# Mutating a helical minibinder against a HEPN domain-containing protein

The starting design is a 72-residue minibinder that rests its first two helices and their connecting loop against a largely helical surface of its target, a HEPN domain-containing protein from the TACK group.

Target sequence: MSKEHIKRWLTKAHENLRVAESATREGFYSAACFHSQQAAELALKGLILHKLGIQQLTHSLTELAERVSEVEQLSLPSLEDLRWLQDRYLQARYPNARLSEYSRDEAERALRIAKKVLEEVAERVR

Starting design: HNKSLALLEAIAQELFKLFDQVEELAGKRMTYENVKSFADDLREEHGLDDEEEFETVVDMVYQKLQEAAANQ

Binder Val22, Leu25 and Ala26 in helix 1 cover a nonpolar patch formed by target Phe28, Ala31, Phe34 and Ala92. Helix 2 sets binder Phe38 beside this patch and presents polar side chains to target Arg18, Arg25 and Glu26. All structures and binding effects described here are computational predictions, not experimental results.

Mutations are always made in the binder. Each design derives from, and is compared with, the working design, meaning the best so far.

## 1. Met30Arg and Asp41Tyr

Binder Met30, in the loop, touches target Phe28, while binder Asp41, in helix 2, hydrogen-bonds to target Ser22 and pairs with target Arg25. The mutations are predicted to weaken binding greatly. No reliable pose emerges, so the cause is unresolved.

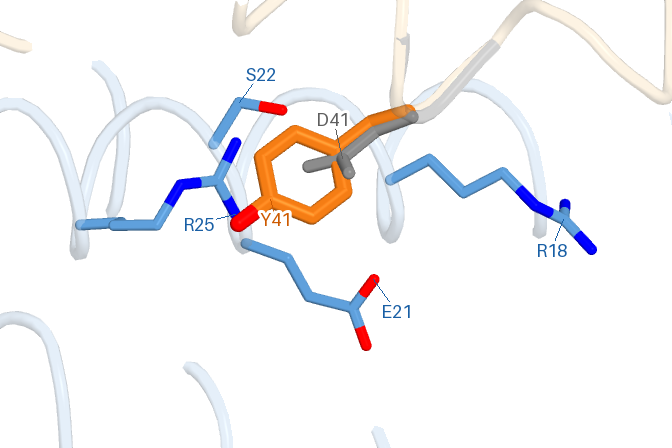
Asp41Tyr overlaid on the earlier pose near target Ser22 and Arg25, with the old side chain gray, the new one orange and target residues blue. These views use one predicted model apiece and draw its polar contacts as dashes; only those that persist from model to model count as bonds in the text.

## 2. Glu23Val and Phe38Met

Binder Glu23, in helix 1, has no persistent target contact, whereas binder Phe38 lies against target Ser22, Ala23, Glu26 and Phe28. Predicted binding is much weaker. The binder adopts another pose, with its Met38 on target Tyr94, suggesting that the ring helps to fix the original orientation.

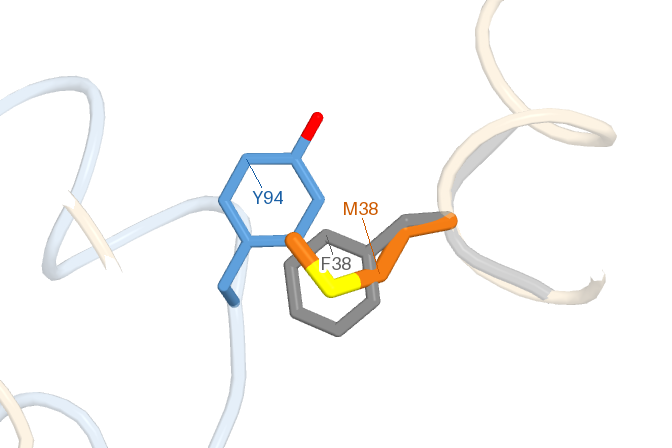
Phe38Met near target Tyr94, with the old binder overlaid on the new pose.

## 3. Leu18Tyr and Arg29Asn

Binder Leu18, in helix 1, contacts target Glu15, and the binder's loop residue Arg29 grazes target Phe28. A large loss of binding is predicted. The binder cannot be placed confidently; tyrosine may be too bulky, although the loop mutation could contribute.

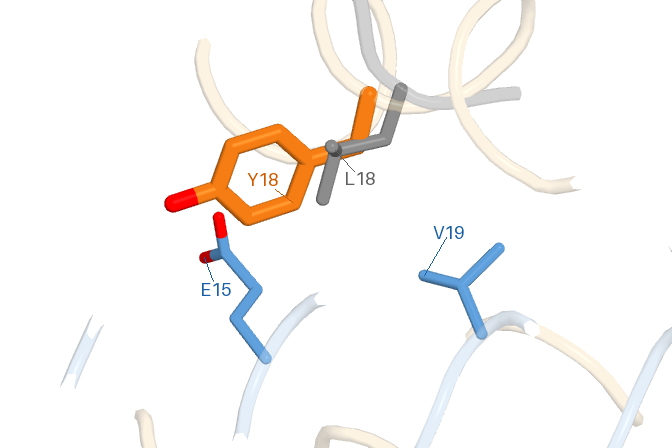
Leu18Tyr overlaid on the earlier pose beside target Glu15 and Val19.

## 4. Lys28Leu and Asp41Glu

In the loop, binder Lys28 touches target Phe28 and hydrogen-bonds to the target Gly27 backbone. Binder Asp41 engages target Ser22 and Arg25. This pair is predicted to weaken binding severely and yields no dependable pose. Keeping the negative charge at position 41 is evidently insufficient here.

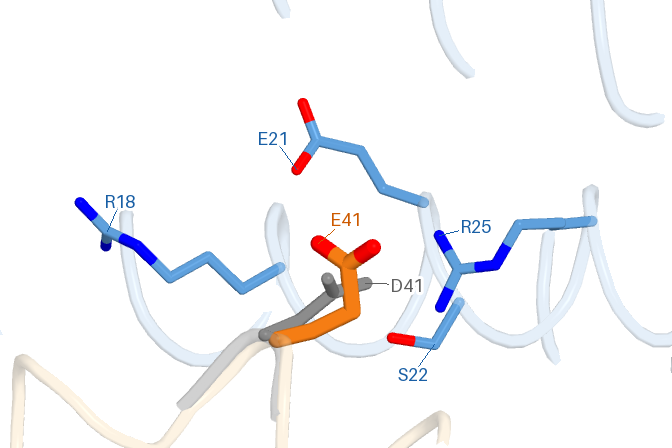
Asp41Glu overlaid on the earlier pose near target Glu21, Ser22 and Arg25.

## 5. Val22Gly and Asn34Leu

Binder Val22 rests on target Phe28 and Ala31, while binder Asn34, in helix 2, touches target Phe28 and hydrogen-bonds to target Glu26. Modelled binding weakens sharply, leaving the pose uncertain. Glycine plausibly both removes packing and loosens helix 1, but its effect is not isolated.

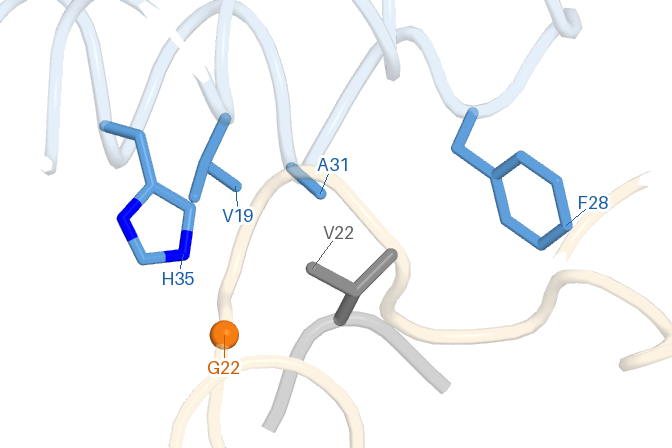
Val22Gly overlaid on the earlier pose beside target Phe28 and Ala31.

## 6. Phe38Met and Glu45Ile

Binder Phe38 spans target Ser22, Ala23, Glu26 and Phe28, and binder Glu45, further along helix 2, forms a salt bridge with target Arg18. The prediction is for far weaker binding. Isoleucine finds target Glu15, but methionine misses target Phe28. Losing that aromatic contact may outweigh the gains elsewhere.

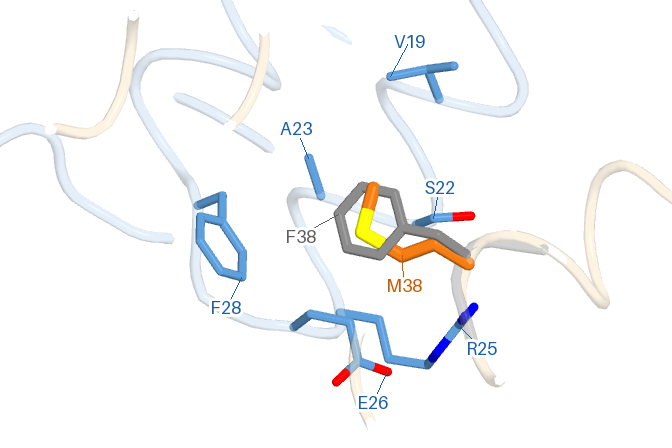
Phe38Met among target Ser22, Ala23, Glu26 and Phe28.

## 7. Gln21Glu and Lys28Arg

Binder Gln21, in helix 1, brushes target Phe34 and His35, and binder Lys28 contacts target Gly27 and Phe28. Predicted binding is essentially unchanged, and neither mutation is kept. Glutamate stays marginal and arginine reproduces the lysine's contacts, which probably explains the tolerance.

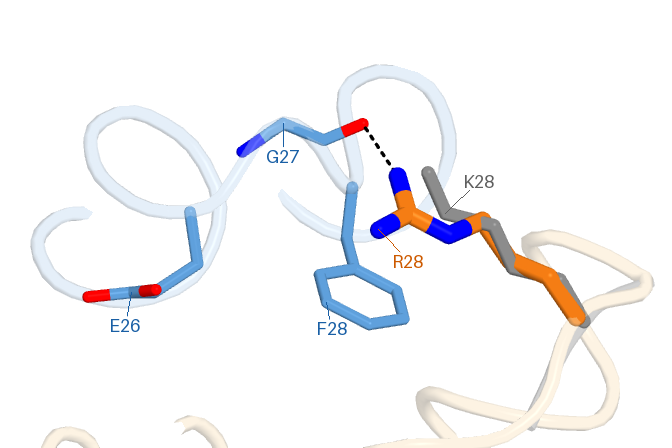
Lys28Arg beside target Gly27 and Phe28.

## 8. Val22Ser and Lys28Asn

Binder Val22 and Lys28 both lean on target Phe28, with the valine also meeting target Ala31. Replacing them is predicted to weaken binding greatly. No trustworthy pose is found, perhaps because short polar side chains cover this nonpolar patch poorly.

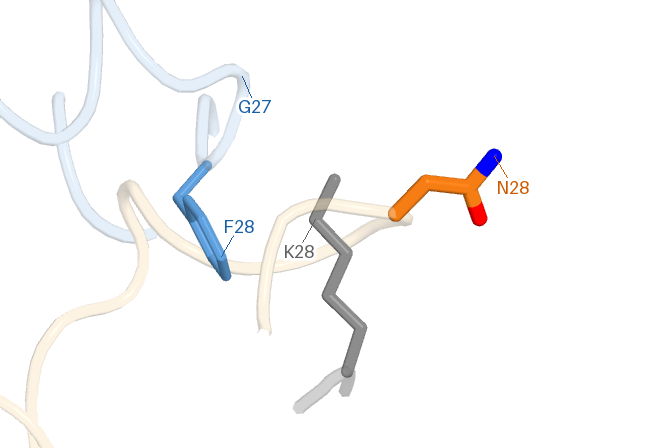
Lys28Asn overlaid on the earlier pose beside target Gly27 and Phe28.

## 9. Val22Ile and Asp41Lys

Binder Val22 contacts target Phe28 and Ala31, while binder Asp41 pairs with target Arg25 but lies near the like-charged target Glu21. Computed binding falls steeply. Isoleucine adds target Val19, and lysine pairs with target Glu21 while approaching target Arg25. Binder Leu18 and Leu42 lose their original contacts, so repulsion or added bulk may disturb the fit.

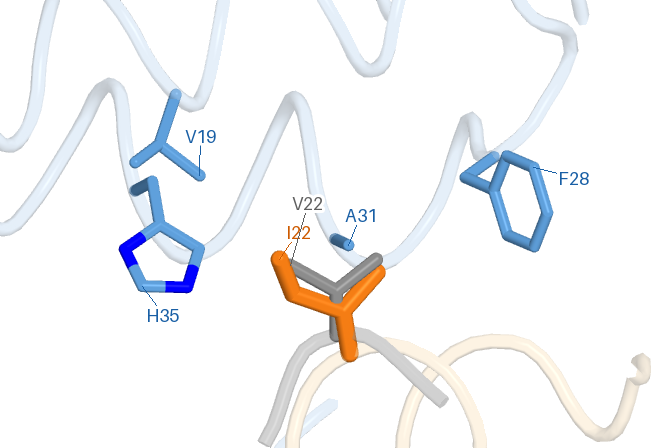
Val22Ile near target Val19, Phe28 and Ala31.

## 10. Asn34Gln and Glu45Ile

Binder Asn34 meets target Glu26 and Phe28, and binder Glu45 pairs with target Arg18. The mutations are predicted to strengthen binding, and both enter the working design. Glutamine retains target Phe28, isoleucine settles against target His14 and Glu15, and binder His46 gains a hydrogen bond to target Glu15. These contacts may repay the lost salt bridge, although Glu45Ile brings no net gain alongside Phe38Met in design 6.

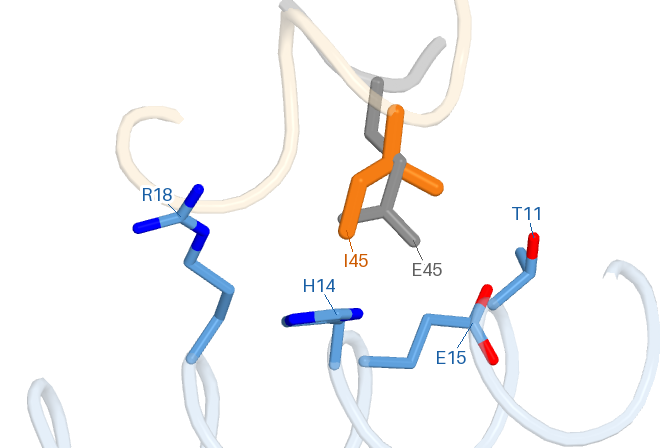
Glu45Ile near target His14, Glu15 and Arg18.

## 11. Ala26Gly and Phe38Tyr

Binder Ala26 and Phe38 contact target Phe28 from different helices. Binding is predicted to become much weaker, with no well-defined pose. Glycine may destabilize helix 1, or the tyrosine hydroxyl may lack room.

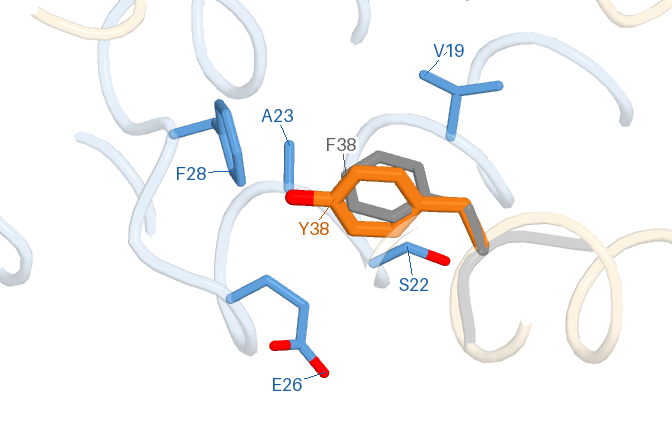
Phe38Tyr overlaid on the earlier pose among target Ser22, Ala23, Glu26 and Phe28.

## 12. Arg29Phe and Leu42Tyr

Binder Arg29 skims target Phe28, and binder Leu42, in helix 2, lies against target Glu15 and Arg18. Predicted binding drops sharply. Tyrosine hydrogen-bonds to the target backbone at Glu15 and Val19, but binder Ile45 loses its packing and binder Leu25 leaves target Ala92. The larger ring may wedge the surfaces apart.

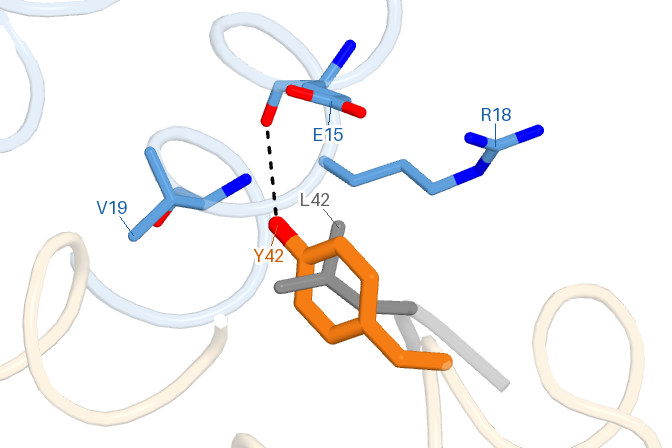
Leu42Tyr beside target Glu15, Arg18 and Val19.

## 13. Glu14Trp and His46Arg

Binder Glu14, in helix 1, only just reaches target Lys12, while binder His46, in helix 2, hydrogen-bonds to target Glu15. The pair is predicted to weaken binding. Tryptophan rests on target Glu15 and arginine forms a salt bridge with it, yet binder Ile45 loses target His14, possibly through crowding.

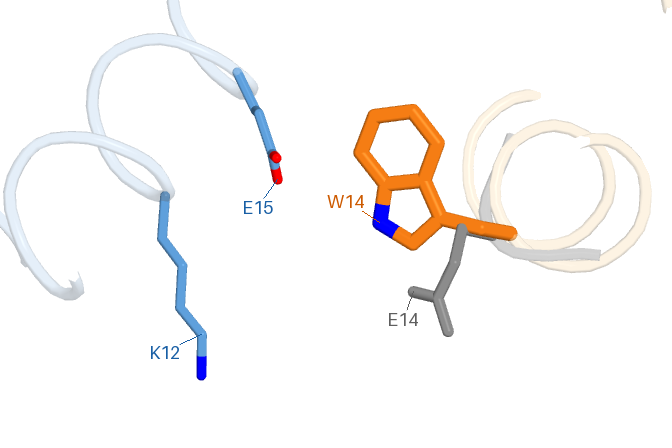
Glu14Trp near target Lys12 and Glu15.

## 14. Val22Leu and Phe38Leu

Binder Val22 and Phe38 share target Phe28 as a packing partner. Far weaker binding is predicted, and no convincing pose results. Both replacements are nonpolar, which suggests that shape matters as well as hydrophobicity.

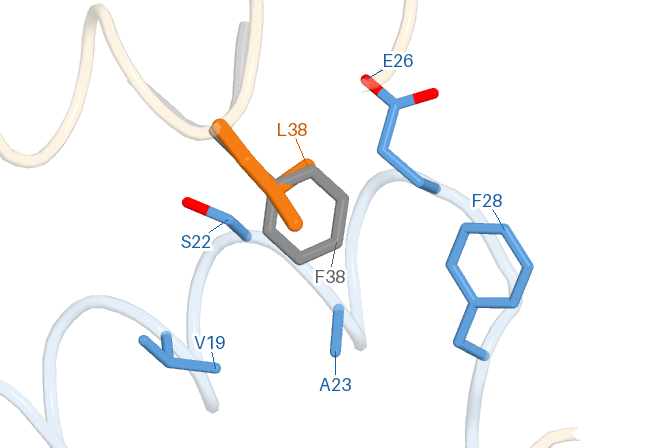
Phe38Leu with target Ser22, Ala23, Glu26 and Phe28.

## 15. Gln34Met and Leu42Phe

Binder Gln34 touches target Phe28, and binder Leu42 touches target Glu15 and Arg18. These mutations greatly weaken modelled binding. Both new residues keep those contacts, and phenylalanine adds target Val19. However, binder Leu25 and Ile45 suffer the same losses as in design 12, again suggesting excess bulk at position 42.

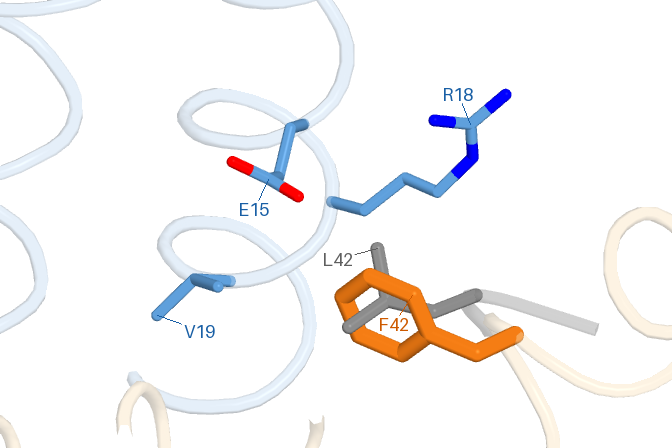
Leu42Phe beside target Glu15, Arg18 and Val19.

## 16. Ser37Arg and Phe38Met

In helix 2, binder Ser37 hydrogen-bonds to target Arg25 and Glu26, while binder Phe38 covers target Ser22, Ala23, Glu26 and Phe28. Binding is expected to weaken. Arginine pairs with target Glu26, but methionine misses target Ala23 and binder Lys28 loses its bond to target Gly27. Methionine again appears to fill the site incompletely.

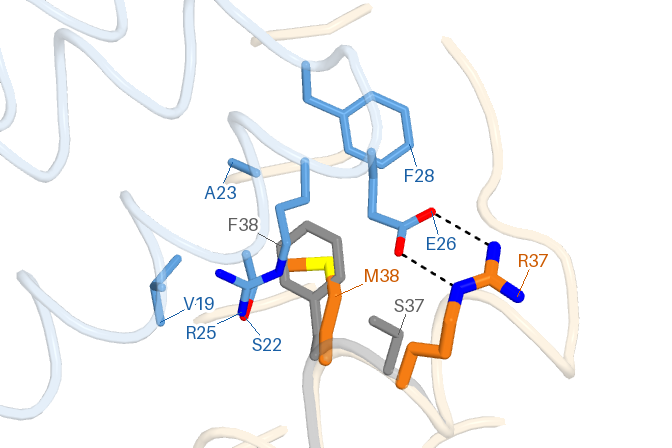
Ser37Arg and Phe38Met near target Ala23, Arg25, Glu26 and Phe28.

## 17. Leu15Ala and Asp20Ala

Neither Leu15 nor Asp20, both in the binder's helix 1, contacts the target consistently. The mutations are predicted to strengthen binding and are carried forward. The alanines make no lasting contact either, and binder His46 loses its bond to target Glu15, so the contacts do not explain the gain. Alanine's preference for helices is one possibility.

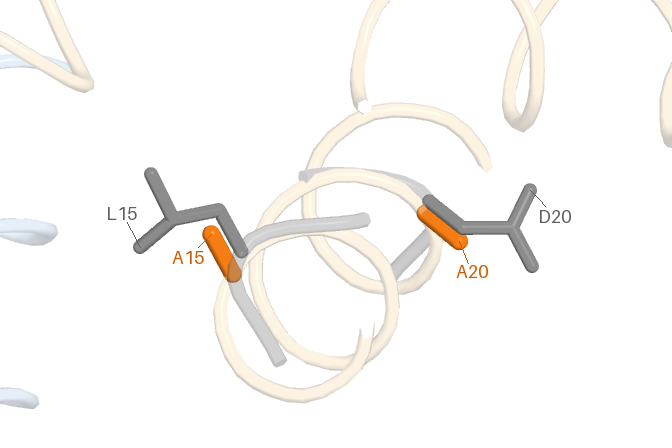
Leu15Ala and Asp20Ala, with no target residue near enough to be drawn.

## 18. Ala26Glu and Asp41Gly

Binder Ala26 touches target Phe28, and binder Asp41 engages target Ser22 and Arg25. Predicted binding strengthens, and both mutations are kept. The new glutamate lies along target Phe28 and Ala31 and hydrogen-bonds to the target backbone at Ser30 and Ala31. These lie near the start of a helix, where free amide groups often suit a carboxylate.

Glycine merely grazes target Arg18. Elsewhere, binder Phe19 reaches target Val19 and binder His46 regains its hydrogen bond, while binder Leu25 and Lys28 lose hydrogen bonds and binder Met30 leaves target Phe28. The glutamate may offset these losses, but neither mutation is tested alone.

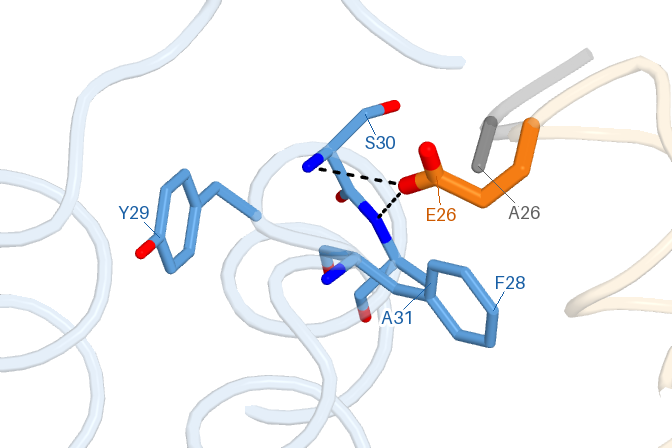
Ala26Glu beside target Phe28, Tyr29, Ser30 and Ala31.

## The resulting design and what the target favors

Design 18 is the best overall, with far stronger predicted binding than the start and a confidently modelled interface. It carries Leu15Ala, Asp20Ala, Ala26Glu, Asn34Gln, Asp41Gly and Glu45Ile.

Final design: HNKSLALLEAIAQEAFKLFAQVEELEGKRMTYEQVKSFADGLREIHGLDDEEEFETVVDMVYQKLQEAAANQ

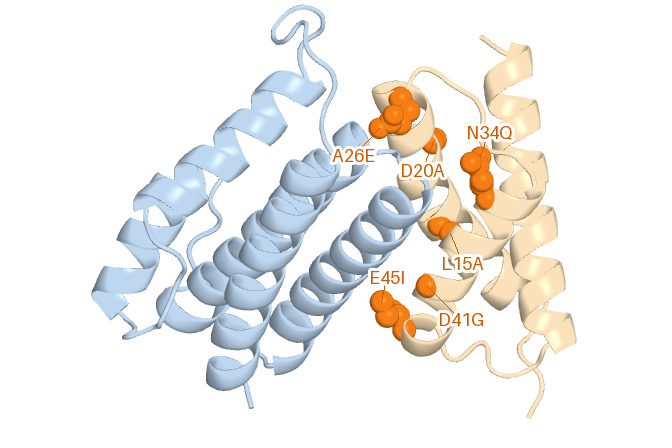
The final complex, with the target pale blue, the binder pale orange and side chains differing from the start as orange spheres.

The predictions favor a closely fitted nonpolar core, with binder Val22 and Phe38 against target Phe28, and binder Leu25 over target Ala31, Phe34 and Ala92. Beside this core, they favor a glutamate at binder position 26 that reaches the target backbone. Along helix 2, they favor glutamine at 34 and aliphatic side chains at 42 and 45, the latter two covering target His14, Glu15 and Arg18. The original salt bridges from binder positions 41 and 45 appear dispensable.

Because mutations come in pairs, individual preferences remain inferences. With that limit, the predictions argue against replacing binder Val22 or Phe38, even conservatively, enlarging the side chain at 41, or placing an aromatic ring at 42.